The target is an acyl carrier protein, a small helical protein of a family that carries growing acyl chains between enzymes. The site is an acidic surface made of helices and a connecting loop, with a hydrophobic patch to one side.

Target sequence: MNNILESDVGKRVVAVISKKFNIKEEINGSANFINDFGADSIDVVELIMELEEEFGIEIPAEESEKILTADLAILYIQAHI

The binder is an antibody Fv, numbered sequentially along each chain. All structures and outcomes here are computed, and none has been tested experimentally.

Starting design: VH: DVQLQESGPSLVKPSQTLSLTCSVTGDAKRLGIFSWIRKFPGNRLEYMGYVNPQGGYYYNPSLKSRISITRDTSKNQYYLDLNSVTTEDTATYYCANFFRGYWGQGTLVTVSA VL: DIVLTQSPATLSVTPGNSVSLSCRASQSILVSVHWYQQKSHESPRLLIKYSSRLESGIPSRFRGRGRGTRFRLSINSVETEDFGMYFCQQRRGFLRTFGGGTKLEIK

Co-folded model of the target and the binder:
């Protein structure tokens, strides 16, 4: 099985997430930003903003509200770059 | 840099379909979504909708059954079709990529008998 | 729909003075507000994303702040090229909406 966290997109997404939440250890791709990292709503908006800047794309509101894990972020970005 | 240019008729009769083209120059295929916005007399801006590189779209509910936003990636062109226009559709129409702040120069479309 | 209310409608200022423009949302939009400038006969120009992120190439005299429902755009020491229309725009809702604008004009 392919580990999407190890793809180019995956590594870049993980770096953005780890920086935003000051995570020093490896990230479980299915960990929920709110439930598992303690993000509030503004933290998630800011994370989406940082992902948009990293990849040079815009993530519409109806899509960004669904992006609550690293796996989901990677899958969305891979489909839209 | 990327440049956007709107083109199409400047005068459309009521009940017809307004069709506009946004031509994109530069390497803009990967800029994500492209939007259509219009500016009414009196400076009110209205977001009309977008299309993404995969052909997904979103339309303003107030325009829902009248609007179509499409693309031709081989030509770097984006299209707006607005059916059944009335004089209230008179506006300056812009295509835009909001993420990078690229807007076309705008094209005035007048709906008049 | 999320309504954005900008005030004042018109703001007259002498160059060199500082100004602050208001944008209020009908419900919380967190930090999901952008600010645009539009001069006569020009396309809108993006100034600030996400309430406070200054866009590349925009002078540092422009500053955005706010969260929730109340947002402000400040211009320190207004210059003659700053006169024109200013719009806030939100993208928290699925439908993006714009404020009615503030006209910044010379006193």

In the starting design, VL covers the target's helical stretch from S41 to E53, with VL L30 and V31 against I42. The CDR-H3 residue VH F99 lies across the target loop from G56 to E58, while CDR-L3 reaches target residues from E52 to E65. CDR-H2 meets P60, E62 and, near the target's C-terminus, H80. Each mutant is made from the working design, the best so far, and compared with it.

We begin with VL R96G, in CDR-L3, where the arginine forms a salt bridge with target E58. Predicted binding is reduced, and the starting design stays. The mutant cannot be placed reliably on the target, so its contacts are unknown. Glycine removes the positive charge and loosens the backbone, and either effect could contribute.

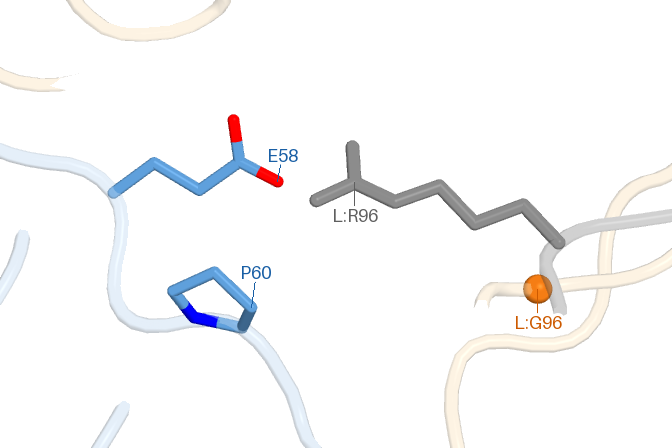
VL R96G is shown near target E58 and P60, with the old side chain in gray, the new in orange and target residues in blue, as in all the close-ups. In every panel, a dashed line is a polar contact in that particular model; the description keeps to bonds found in a majority of the models.

VL R91W changes another CDR-L3 arginine, which makes a salt bridge with target E52 and a hydrogen bond to the backbone of I59. Predicted affinity is far lower, and the mutation is dropped. Again no dependable binding pose emerges. A bulky, neutral indole is probably a poor partner for a spot that offers a carboxylate and a backbone carbonyl.

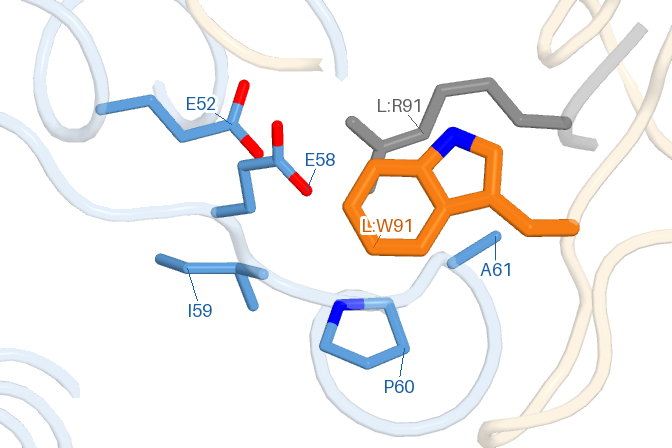
VL R91W is shown with target E52, E58, I59, P60 and A61.

In CDR-H2, VH Y50F alters a tyrosine that rests against target P60 and E62 and hydrogen-bonds to E62. The mutation is predicted to be severely damaging and is not kept. The mutant's position on the target is uncertain. Since phenylalanine lacks only the hydroxyl, the hydrogen bond to E62 is the likely explanation: even a conservative substitution can remove the group that matters.

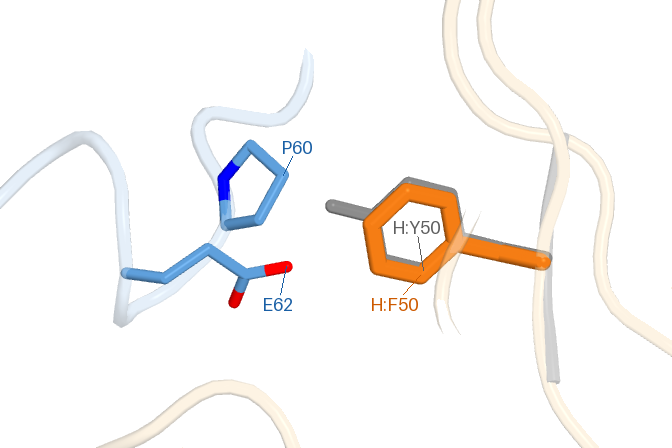
VH Y50F, laid onto the earlier design's pose, is shown with target P60 and E62.

VL R91K returns to the arginine that binds target E52 and the I59 backbone. Predicted binding is improved, and this mutant becomes the working design. Lysine preserves both the salt bridge and the hydrogen bond. Taken with the tryptophan result, this suggests that the position needs a flexible, positively charged donor. The contacts do not show why lysine is preferred, although its smaller tip may fit more easily.

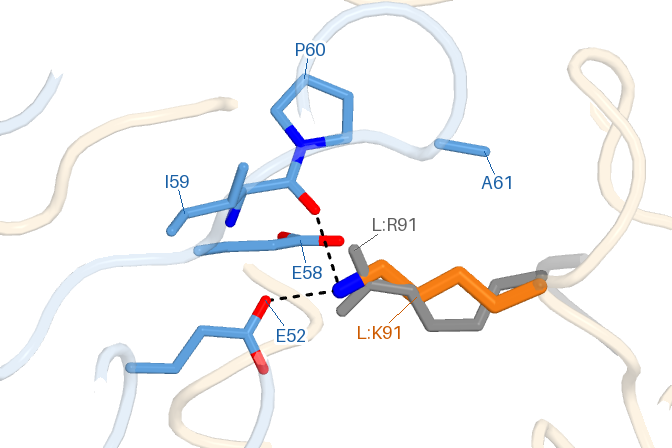
VL R91K is shown with target E52, E58, I59, P60 and A61.

Next door, VL R92Y replaces an arginine that only grazes target V45 and A61. Predicted binding is essentially unchanged, so the arginine stays. The tyrosine brushes A61, and elsewhere VH P53 comes to rest against target H80. Unlike its neighbor, R92 has no salt bridge to the target, which may be why its charge is dispensable.

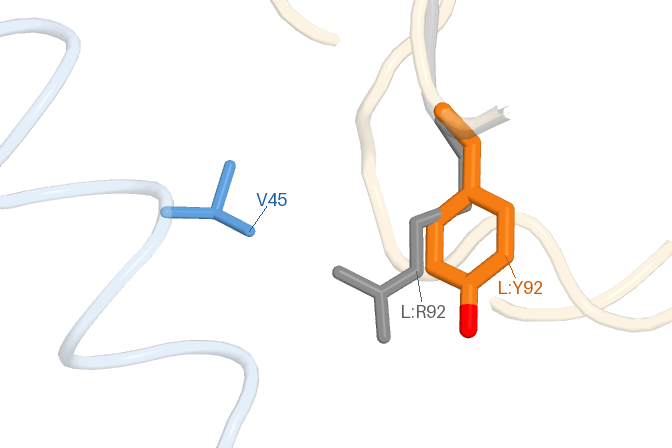
VL R92Y is shown with target V45.

VL F94P, also in CDR-L3, replaces a phenylalanine lying against target A61, E62 and E65. Predicted affinity increases, and the proline joins K91 in the working design. It makes only light contact with A61 and E62. Meanwhile VL K91 now lies against target E58, and VH Q54 loses a hydrogen bond to the backbone of target A79. Proline restricts the backbone, so it may hold CDR-L3 in a shape that presents K91 well. A residue can help while touching less of the target.

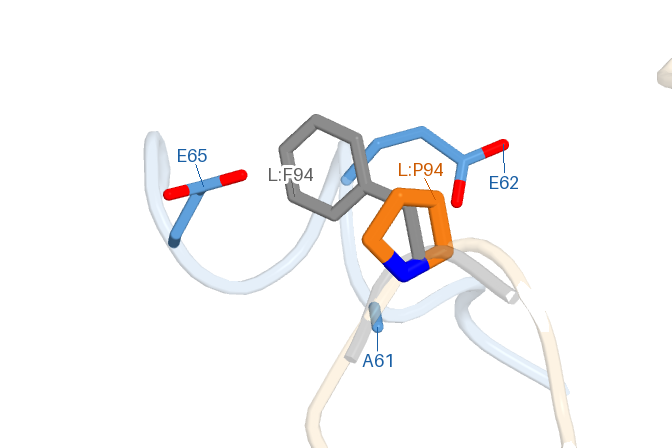
VL F94P is shown with target A61, E62 and E65.

The next mutant combines VL Y50G and VL G93S. The CDR-L2 tyrosine covers target V45 and M49 and hydrogen-bonds to E52, whereas G93 in CDR-L3 just reaches A61. Together they lower predicted affinity, and neither is kept. G50 retains only a faint contact with M49, and VL R53 also loses its packing there. S93 skims A61 as the glycine did, and VH Q54 regains its bond to A79. Uncovering the hydrophobic patch is the likelier cause, but the two mutations are not tested separately.

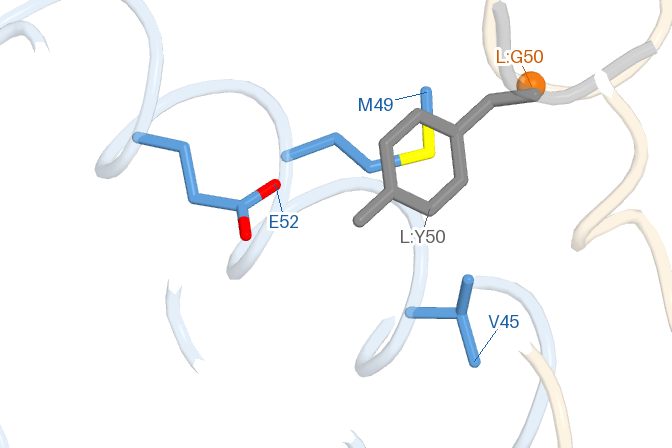
VL Y50G is shown with target V45, M49 and E52.

VL R92Y is now tried with P94 in place, the arginine still at the fringe of target V45 and A61. It is predicted to be tolerated, with no real gain, and is not adopted. Y92 has a marginal contact with A61. VL R53 gains a salt bridge with target E53 while VL K91 loses one with E58, and these shifts may offset each other.

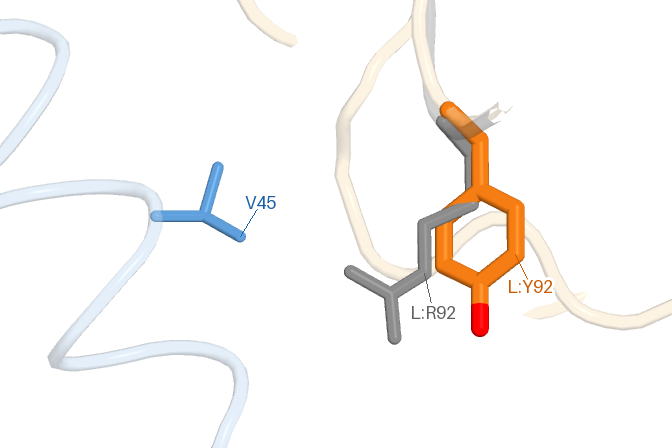
VL R92Y, in the design carrying P94, is shown with target V45.

VL Y50K is paired with VL P94F. One replaces the tyrosine on target V45, M49 and E52, and the other replaces the proline lightly touching A61 and E62. Predicted affinity decreases sharply, and the working design stands. No reliable pose is found. Restoring F94 presumably gives up the proline's benefit, but this mutant differs from the earlier R91K design only by Y50K, which points to the lysine for the lost pose. Even on an acidic target, a positive charge seems a poor substitute for a ring over hydrophobic residues.

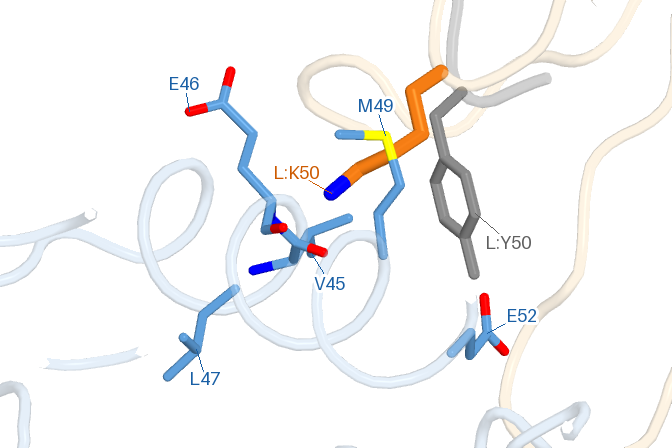
VL Y50K, laid onto the earlier design's pose, is shown with target V45, E46, L47, M49 and E52.

VL P94L changes that proline alone, at the edge of target A61 and E62. Predicted binding is greatly reduced, so the proline is retained. Leucine does pack against E62, and its contacts do not explain the loss. Losing the backbone constraint may contribute. Size alone is an unlikely cause, because the larger phenylalanine supported a pose here in earlier designs.

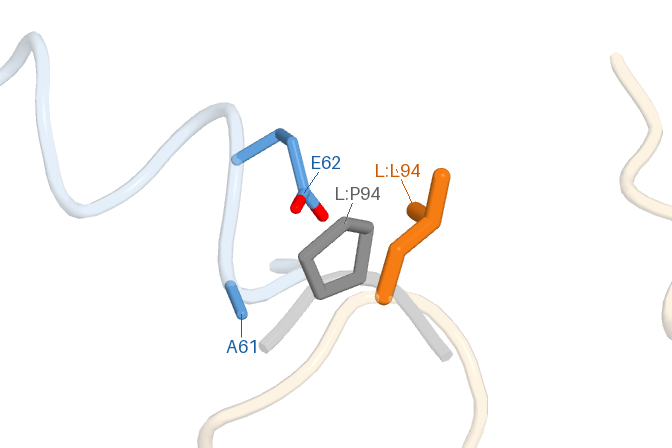
VL P94L is shown with target A61 and E62.

VH I33V and VH F99Y are made together. I33, in CDR-H1, sits against target E58 and P60, and F99 lies on E52, G56, I57 and E58. The pair is predicted to be damaging and is discarded. The shorter valine scarcely reaches E58 and P60, while the tyrosine keeps E52, G56 and I57 but trades E58 for E53. Looser packing around E58 is a plausible cause, though the loss cannot be assigned to either mutation.

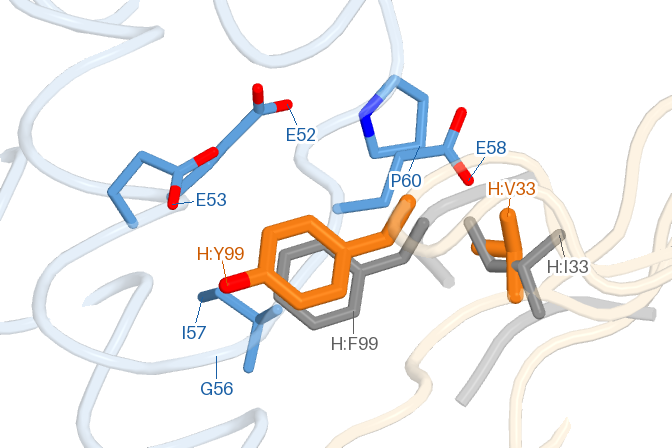
VH F99Y and VH I33V are shown with target E52, E53, G56, I57, E58 and P60.

Another double mutant carries VH G56N and VH F98L. The CDR-H2 glycine has no lasting contact with the target, and the CDR-H3 phenylalanine only grazes E58. Predicted affinity is higher, and both mutations enter the working design. N56 lightly touches target H80, and L98 makes no consistent target contact. Such sparse contacts do not account for the gain. An effect on loop shape or packing within the Fv is possible, and neither mutation can be credited alone.

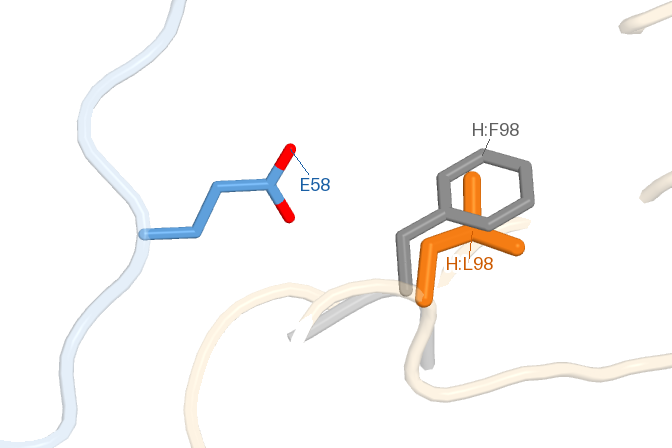
VH F98L is shown with target E58.

VL S51A is combined with VL R92Y. S51, in CDR-L2, stays clear of the target, and R92 brushes V45, A61 and E65. Predicted binding remains about the same, and neither is carried forward. A51 also stays clear, and Y92 again skims A61. Both positions appear too peripheral for these changes to matter.

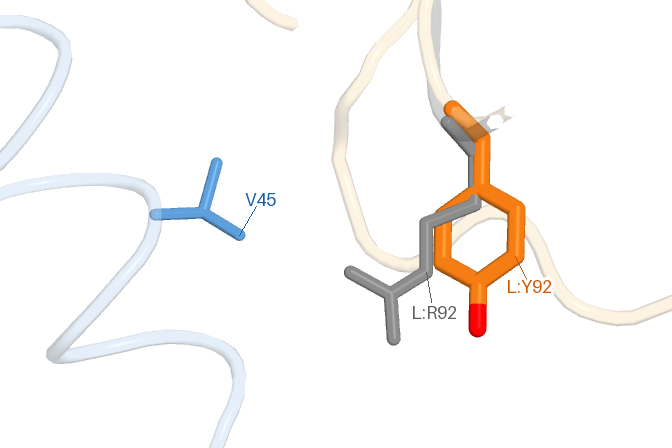
VL R92Y, from the mutant that also carries VL S51A, is shown with target V45.

VH Q54Y changes the CDR-H2 glutamine that rests against target H80. Predicted affinity decreases, so the glutamine stays. The tyrosine still packs against H80 and adds hydrogen bonds to the backbone of H80 and I81, but VH F99 loses its contact with target E53. Accommodating the ring at the target's C-terminus may shift the Fv at a cost to the center of the site. Additional hydrogen bonds do not guarantee a better design.

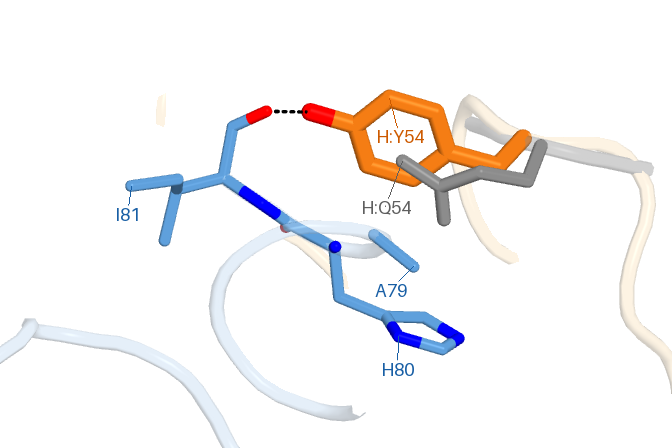
VH Q54Y is shown with target A79, H80 and I81.

VL G93R replaces the CDR-L3 glycine that just reaches target A61. The mutation is predicted to be tolerated without a clear benefit, and it is not adopted. The arginine forms a salt bridge with target E65. At the rim of the site, such a pair probably gains little over leaving both charges in water.

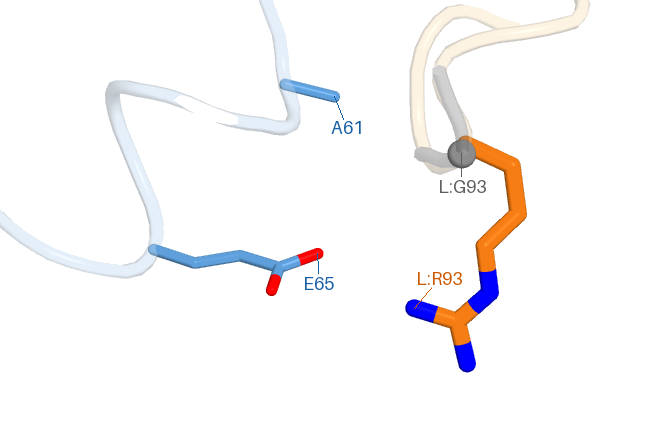
VL G93R is shown with target A61 and E65.

The best design overall carries VL R91K, VL F94P, VH G56N and VH F98L. Its predicted binding is greatly improved over the starting design, and its interface is modelled with confidence.

Final design: VH: DVQLQESGPSLVKPSQTLSLTCSVTGDAKRLGIFSWIRKFPGNRLEYMGYVNPQGNYYYNPSLKSRISITRDTSKNQYYLDLNSVTTEDTATYYCANLFRGYWGQGTLVTVSA VL: DIVLTQSPATLSVTPGNSVSLSCRASQSILVSVHWYQQKSHESPRLLIKYSSRLESGIPSRFRGRGRGTRFRLSINSVETEDFGMYFCQQKRGPLRTFGGGTKLEIK

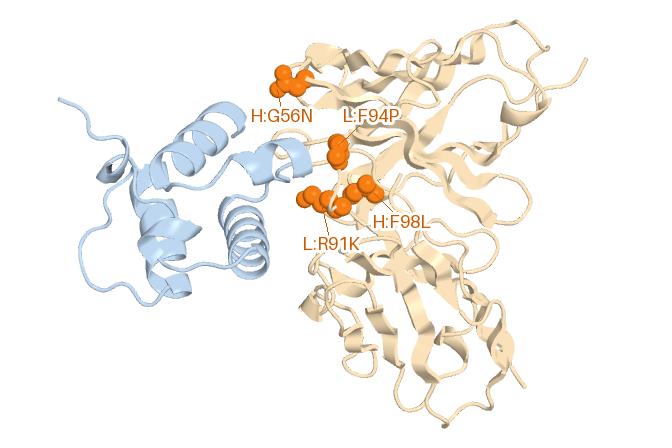
The final complex is shown with the target in pale blue, the binder in pale orange and the side chains that differ from the start as orange spheres.

For this target, the predictions favor positive charges placed against the central glutamates: lysine at VL 91 for E52, E58 and the I59 backbone, and arginine at VL 96 for E58. They also favor tyrosine at VH 50, with its hydroxyl on target E62, and at VL 50, covering V45 and M49 while bonding to E52. VH I33 and F99 supply packing along the target loop and are best kept, although they are tested only as a pair. In the final model, VL L30 and V31 cover target I42 and VL K49 and R53 pair with E53, but no mutant tests their importance.

Around this core, the predictions favor proline at VL 94, glutamine over tyrosine at VH 54, and VH N56 and L98 together. Charge at VL 92 or 93 makes little difference. They argue against tryptophan at VL 91, glycine at VL 96, leucine at VL 94, removing the hydroxyl at VH 50, and giving up the aromatic ring at VL 50.